Engineer: The binder covers a patch of loops on an S-protein homolog from Medicago truncatula, where hydrophobic side chains lie beside exposed backbone.

The target sequence is: MGFSRVRQFFFGGKVTVTMINNVVLGATPANITLHCKSKDEDLGFHTLEFLGNYMFSFKPTLIPWQTTLFFCSFAWSGSPYLHYFNIYDNKRDDCKTCNWKIYENMTCKYLTERRSFNACWPWNSVKLMDAYNTSKI

The starting minibinder, 67 residues long, is: DVNAEIERLMDELHDAIDDGDTREARRALLRALRVGRRHLPPRRARALAELVRAIRRHHPEFAEAEQ

Structure prediction before any mutation:
């Protein structure tokens, strides 16, 4: 059993996820559009200016045999891809306040013990045309 | 349905923790233990009991009330 998931269950109550747009294309800051959803909630589309943020809160499942997962897509001008990442997964994450910086090539999570955004994951990317076809009902 | 009851009790626990309602949090934990012990398969009942113990370790005020 992973320590991350067990620690999440110890707290109970609300978790808050914050995403900060740090996307820079070469030397040029970019606006991003993100869309997050779980099996129960669709948080809609949000466009963030450079260094803007989007924040949402939820109560992760306390039931040991269940999973709470928020799946997100990210898009910006100059990329032919839709970028995907699970911004919250109660099997991976043990944060009560989960802070992320969004970069062109990866997403990085704040680690309190390191006082920095040091835990980084690359995108899962799909070409925009294929993503539109895949997202149809 | 035992799974639905456990889910309802966990929602009540979330709300009680957020509201600072210690009495309701204790009640929800105790009822979840009772329902789990009586109705869940042994592996799941043990997992739920371990969760309750972990929550009480983090929140000692949620331990069983006297009497």
């Amino acid at each position: 059993m992973g320590f991350s998931r067990v620690r999440q269950f110890f707290f109970g109550g609300k978790v808050t996820v914050t995403m900060i747009n740090n996307v820079v294309l070469g030397a040029t800051p970019a606006n991003i559009t993100l869309h997050c959803k779980s099996k129960d909630e669709d948080l809609g589309f949000h466009t963030l200016e450079f260094l803007g943020n989007y924040m949402f809160s939820f109560k992760p499942t306390l039931i040991p045999w269940q999973t709470t997962l928020f799946f997100c897509s990210f898009a910006w001008s100059g990329s032919p891809y839709l970028h995907y990442f699970n911004i919250y997964d109660n099997k991976r994450d043990d944060c009560k306040t989960c802070n992320w910086k969004i970069y062109e090539n990866m997403t990085c999570k704040y680690l309190t013990e390191r006082r920095s955004f040091n835990a980084c994951w690359p995108w899962n990317s799909v070409k925009l045309m294929d993503a539109y076809n895949t997202s149809k009902i | 349905d035992v799974n639905a009851e456990i889910e309802r009790l966990m929602d009540e626990l979330h709300d009680a923790i957020d509201d600072g309602d210690t009495r309701e949090a204790r009640r929800a934990l105790l009822r979840a233990l009772r329902v789990g012990r009586r109705h869940l398969p042994p592996r799941r009942a043990r997992a739920l009991a371990e969760l309750v113990r972990a929550i009480r370790r983090h929140h000692p005020e949620f331990a069983e009330a006297e009497q």

How do they meet?

Analyst: Every structure and outcome here is computed, not measured in an assay. Binder helix 1 runs along target G12 to K14 and K59 to I63, while helix 3 covers target F9 to F11, P64 and W65. I'll label the target's residues; all others are the binder's.

Engineer: The start is our working design. N3→V/R57→F/H58→I would impair recognition of the target. True?

Analyst: True, predicted recognition is badly impaired, with no reliable pose. H58 on helix 3 originally rests against target F10 and F11, whereas N3 only grazes target W65 and R57 has no lasting contact. Losing the histidine ring may matter, but the swaps can't be separated.

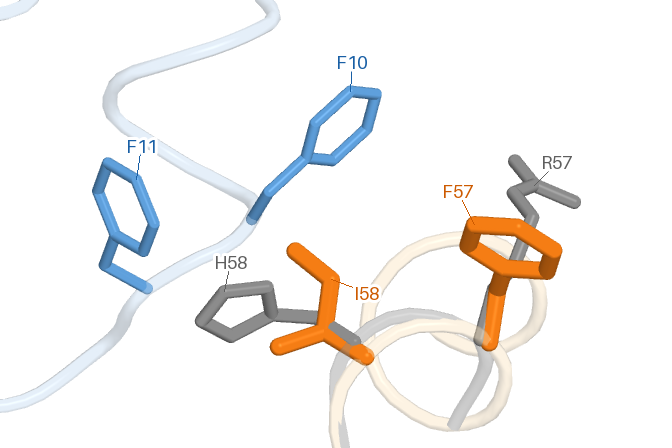
H58→I/R57→F overlaid on the working design's pose, with old side chains gray, new ones orange, and target F10 and F11 blue. Only one of the repeated predictions is pictured each time, with dashes for its possible hydrogen bonds; a bond that most other predictions lack is treated as absent in the text.

Engineer: Verdict on I6→F/A47→L/L51→Y?

Analyst: Strongly detrimental in the prediction, which finds no convincing placement. In the working design, I6 meets target I63, A47 meets target P64, and L51 lies among target F9, L62 and P64. Enlarging all three may overcrowd this hydrophobic seam.

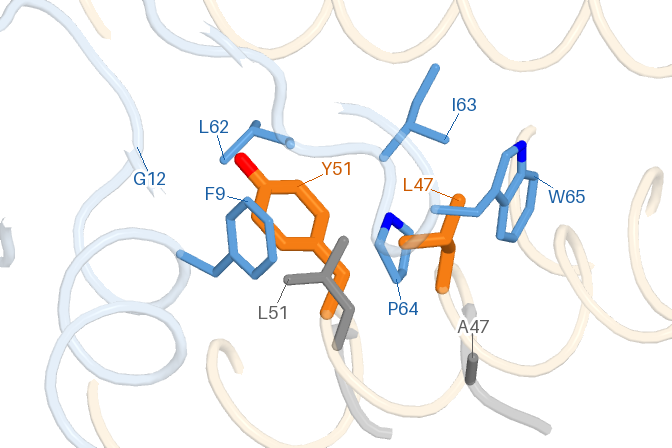
L51→Y/A47→L overlaid on the working design's pose near target F9, L62 and P64.

Engineer: Gain, loss or no change from R44→P/H58→D?

Analyst: A large predicted loss, with the pose uncertain. R44 and H58 normally hold helix 3 against target W65 and target F10 and F11, respectively. Proline can distort a helix, and aspartate is a poor partner for phenylalanines, so either could contribute.

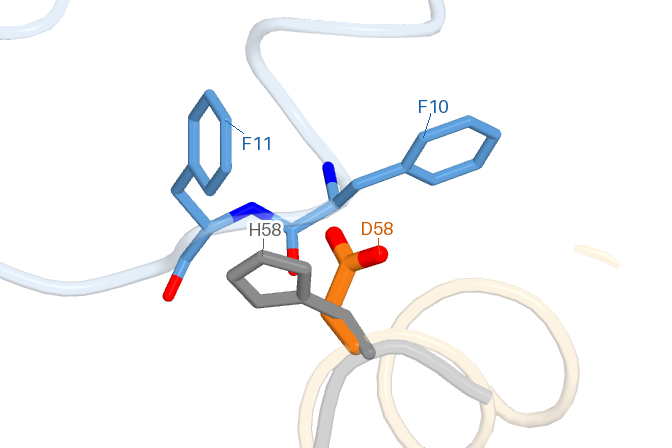
H58→D overlaid on the working design's pose beside target F10 and F11.

Engineer: Does binding survive L13→M/R44→H/L51→V intact?

Analyst: No, it is predicted to weaken. H44 still touches target W65, but positions 13 and 51 both let go of target L62. The binder shifts: E7 trades its hydrogen bond from target Q66 to target T61, and H14 trades the backbone of target G13 for that of target F9. Loosening the grip on that target leucine may allow the slide.

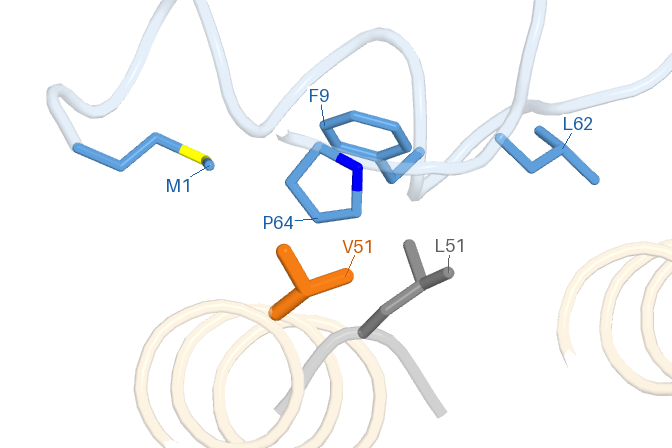
L51→V with target F9, L62 and P64.

Engineer: E7→T/H14→W/D18→W would impair recognition. True?

Analyst: True, severely so in the model, and no dependable pose emerges. All three original helix 1 residues make hydrogen bonds: E7 to target Q66, H14 to the backbone of target G13 and P60, and D18 to the backbone of target K14. A short threonine and two bulky tryptophans probably can't reproduce that geometry.

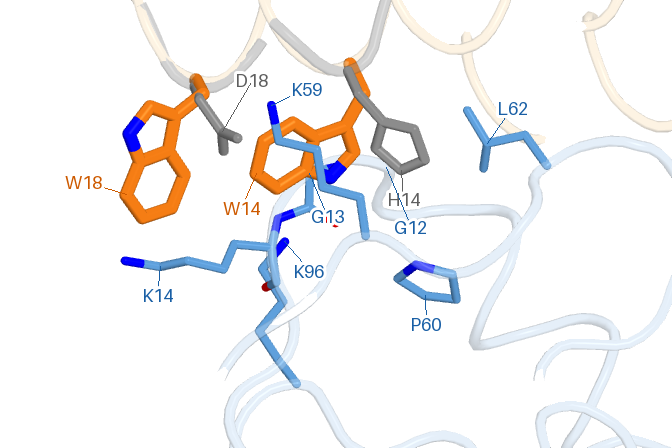
H14→W/D18→W overlaid on the working design's pose near target G13, K14, K59 and P60.

Engineer: Verdict on N3→Q/D15→N/R44→E/L48→V?

Analyst: Predicted to be very detrimental, without a settled pose. N3 and L48 only brush the target, but D15 forms a salt bridge with target K59, and R44 lies against target W65. Neutralizing the aspartate and putting a negative charge beside an electron-rich ring are both plausible costs.

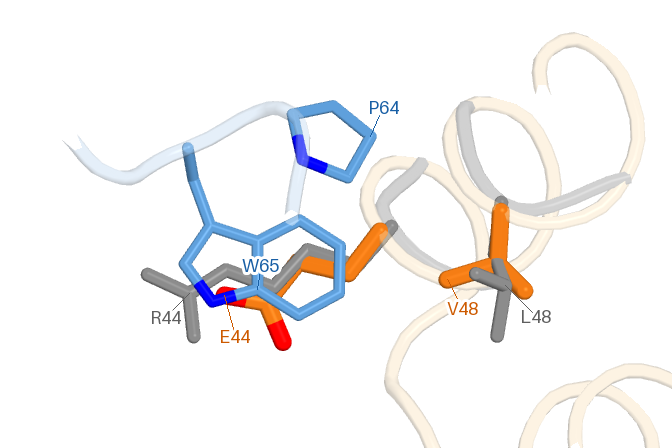
R44→E/L48→V overlaid on the working design's pose beside target P64 and W65.

Engineer: Gain, loss or no change from H14→T/R57→Y?

Analyst: A predicted loss, with no trustworthy placement. R57 has no stable contact to lose, so suspicion falls on position 14. Threonine may be too short to link the backbone of target G13 and P60 as histidine does.

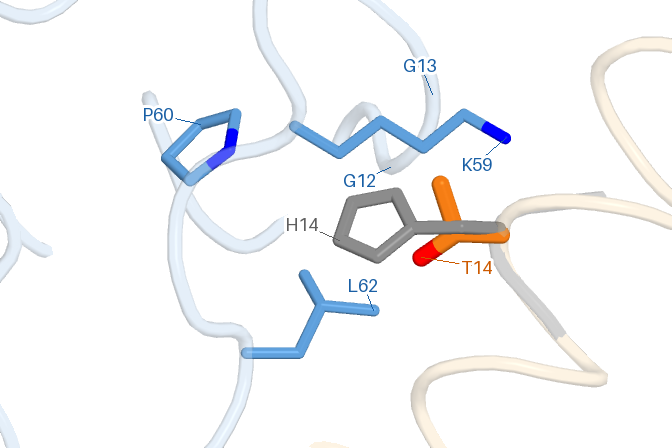
H14→T overlaid on the working design's pose near target G13, K59 and P60.

Engineer: Does binding survive E7→A/A54→D intact?

Analyst: No, modelled binding weakens. A7 can't hydrogen-bond to target Q66 and hardly reaches target I63. On helix 3, position 54 leaves target F10 for target F3, perhaps because a charge fits poorly at the old site. H14 also loses its bond to target G13.

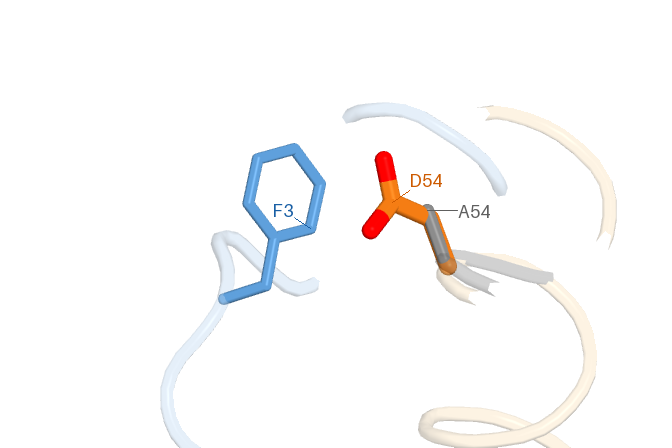
A54→D beside target F3, with the old binder overlaid on the new pose.

Engineer: H14→N/R44→K/A47→L would impair recognition. True?

Analyst: Not true; predicted recognition improves, and this mutant becomes the working design. N14 keeps both backbone bonds to target G13 and P60, as suits an amide that can donate and accept, and it now touches target F10. K44 stays against target W65, while L47 offers target P64 more hydrophobic surface than alanine. No single swap can take the credit.

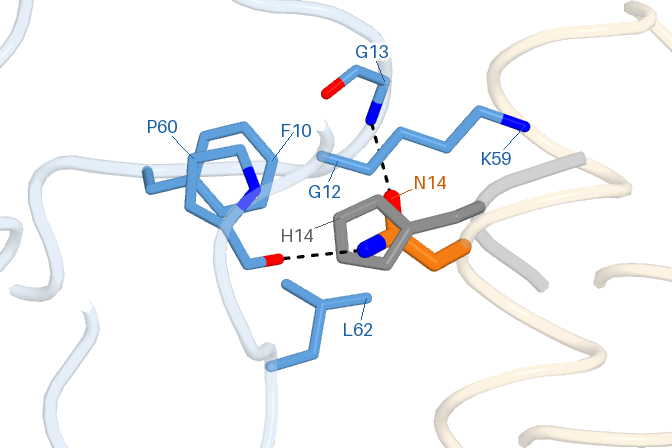
H14→N with target F10, G13, K59, P60 and L62.

Engineer: Verdict on N3→Y/N14→S/K44→I/L51→D?

Analyst: Highly detrimental by prediction, leaving the pose unresolved. Serine probably can't span N14's backbone partners, and D51 puts a charge where leucine covers target P64. K44's contact with target W65 is also at risk.

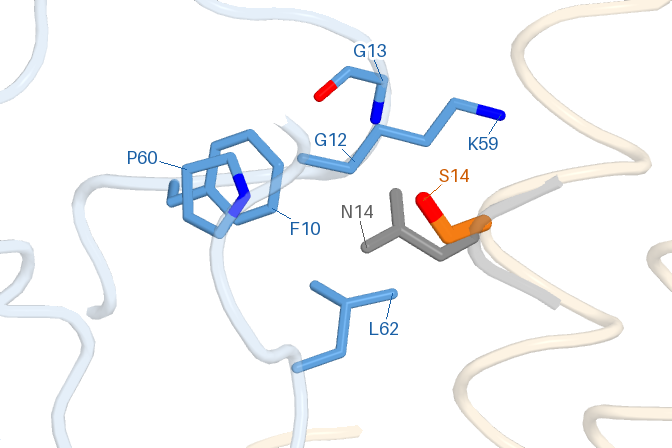
N14→S overlaid on the working design's pose near target G13, P60 and L62.

Engineer: Gain, loss or no change from L51→V/F62→Y?

Analyst: A predicted gain, and both swaps carry forward. V51 gives up target Q8 but keeps target P64, and I55 now reaches target L62, possibly because the smaller neighbor lets helix 3 settle differently. Binder loop position 62 has no persistent contact either way. Valine also appeared in the weaker L13→M/R44→H/L51→V mutant, so the accompanying residues seem to matter.

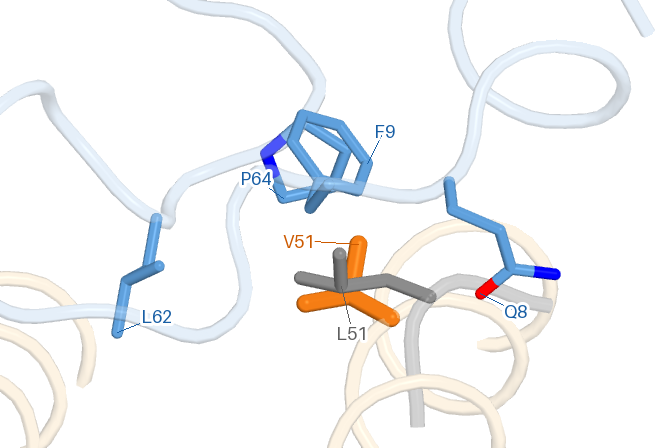
L51→V with target Q8, L62 and P64.

Engineer: Does binding survive N14→H/H58→L intact?

Analyst: No, it is expected to weaken. Local contacts don't explain why: H14 keeps both backbone bonds, and L58 touches target F10 as well as F11. The cost may lie elsewhere, since D18 loses its salt bridge with target K59.

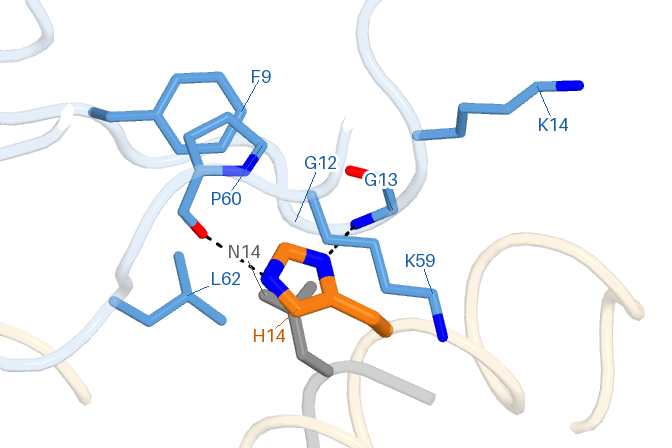
N14→H with target G12, G13, K59, P60 and L62.

Engineer: N3→E/A28→L/L40→F/A54→G would impair recognition. True?

Analyst: Not true; computed recognition improves, and the working design takes all four. E3 gains a hydrogen bond to target W65, while F40, in a binder loop, replaces leucine with an aromatic ring against that tryptophan. L48 now meets target P64 and W65 too. L28 on helix 2 has no steady contact and G54 only skims target F10, so enclosing the tryptophan is a likely, though unproven, explanation.

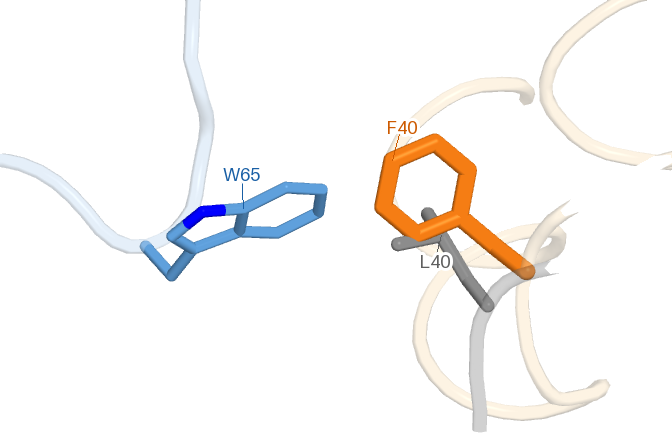
L40→F beside target W65.

Engineer: Verdict on E3→M/I17→F/L48→K/I55→F?

Analyst: Sharply detrimental in the model, with no credible pose. Methionine gives up the carboxylate that bonds to target W65, and lysine brings charge to L48's hydrophobic contact. The phenylalanines may crowd the places where I17 meets target G12 and I55 nestles among target F10, F11 and L62.

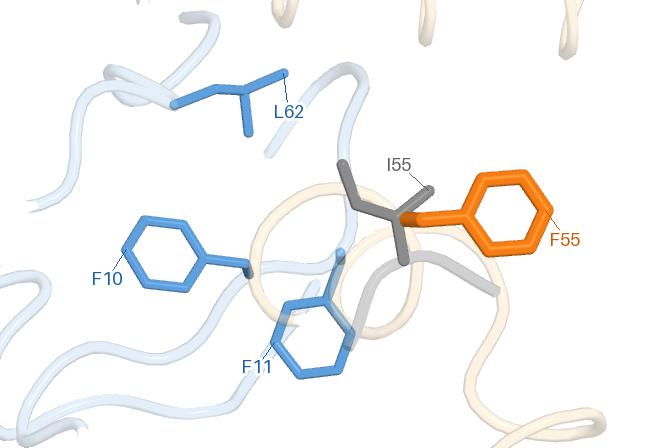
I55→F overlaid on the working design's pose among target F10, F11 and L62.

Engineer: Gain, loss or no change from E50→V/V51→Y/G54→P?

Analyst: A large predicted loss. Position 50 releases target V6, and position 51 leaves target F10 to lie along target L62, I63 and P64. The hydrogen bonds from E3 to target W65 and E7 to target Q66 disappear, although E7 picks up the tryptophan. Tyrosine's bulk and a proline within helix 3 could both disturb the fit.

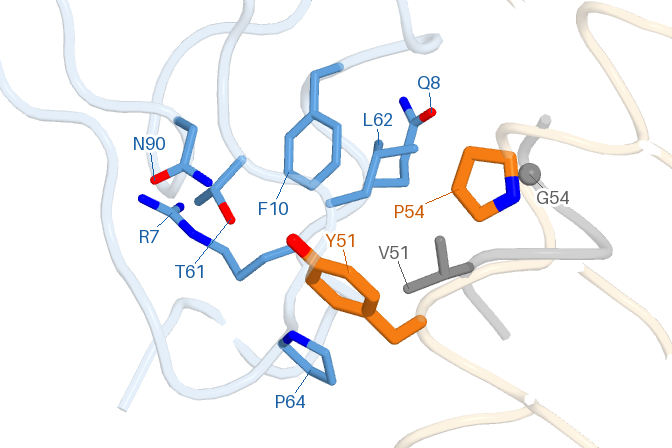
V51→Y/G54→P with target Q8, F10, L62 and P64.

Engineer: Does binding survive I17→F/H58→K intact?

Analyst: No, predicted binding weakens. K58 retains target F11, and F17 extends beyond target G12 to target F11 and L62. However, I55 loses target L62, I6 loses target I63, and D18 no longer presses against target K59. The larger ring may win its contacts at other residues' expense.

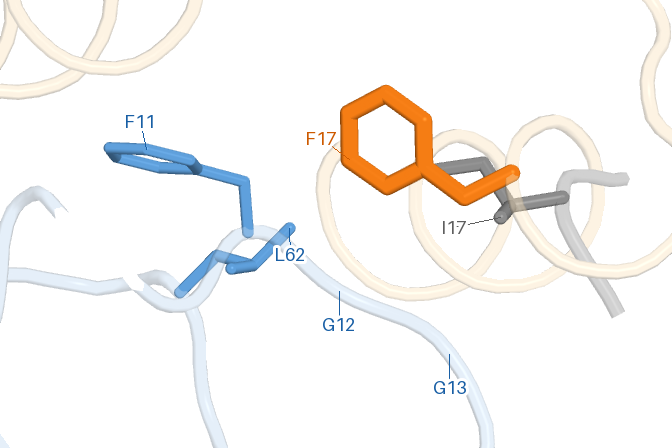
I17→F with target F11, G12 and L62.

Engineer: N14→F/E50→Y would impair recognition. True?

Analyst: True, the predicted damage is large, and the placement is unreliable. Phenylalanine's side chain can't make N14's hydrogen bonds to target G13 and P60. That seems the likelier cause, though replacing E50 beside target V6 may contribute.

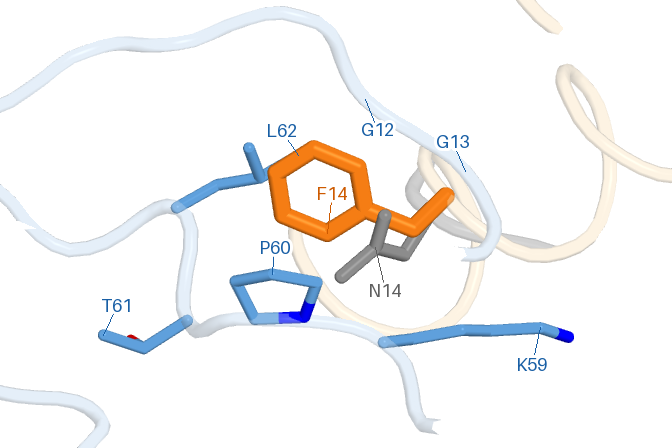
N14→F overlaid on the working design's pose near target G13, K59 and P60.

Engineer: Verdict on E7→D/L47→M/V51→T?

Analyst: About neutral in the prediction, so the working design stays. D7 preserves the bond to target Q66, and M47 reaches target W65 as well as P64. T51 makes only glancing contacts where valine sits against target F10 and P64, and E3 loses its hydrogen bond. The gains and losses may cancel.

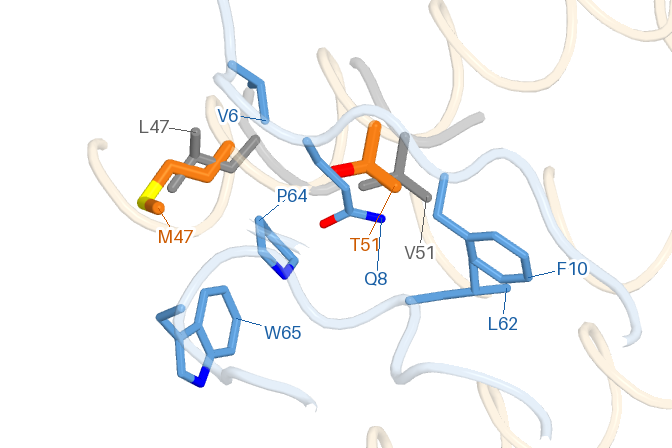
L47→M/V51→T with target Q8, F10, L62, P64 and W65.

Engineer: Which design comes out best overall?

Analyst: The one carrying N3→E/H14→N/A28→L/L40→F/R44→K/A47→L/L51→V/A54→G/F62→Y. It is predicted to be far better than the start, with a confidently modelled interface.

Its sequence is: DVEAEIERLMDELNDAIDDGDTREARRLLLRALRVGRRHFPPRKARLLAEVVRGIRRHHPEYAEAEQ

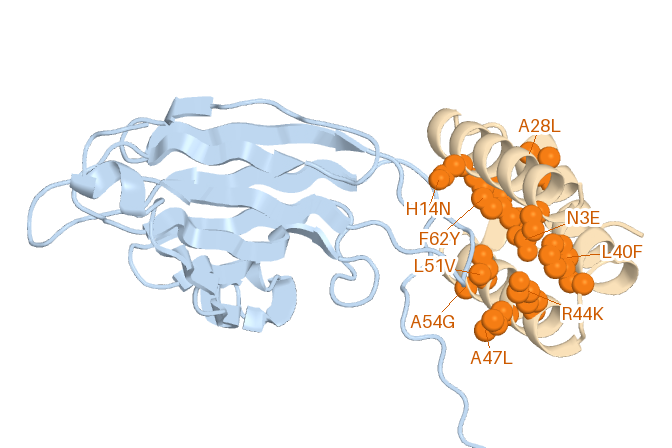
The whole final complex, with the target pale blue, the binder pale orange, and side chains that differ from the start as orange spheres.

Engineer: What does this target want from a binder?

Analyst: The predictions favor precise polar contacts beside closely fitted hydrophobic ones, although every mutant combines swaps, so preferences at single positions are inferences. On helix 1, they favor asparagine at 14, bridging the backbone of target G13 and P60; histidine makes the same bonds. Acidic residues suit 15 and 18 beside target K59, 7 beside target Q66, and 3 beside target W65. I6, M10 and L13 cover target L62 and I63.

Around target P64 and W65, the predictions favor aromatic F40, long K44 and leucines at 47 and 48. Moderately sized V51 and I55, with H58, cover target F10 and F11. They argue against very short or bulky side chains at 14, phenylalanine at 17 or 55, tyrosine at 51, negative charge at 44, 51, 54 or 58, and proline in helix 3.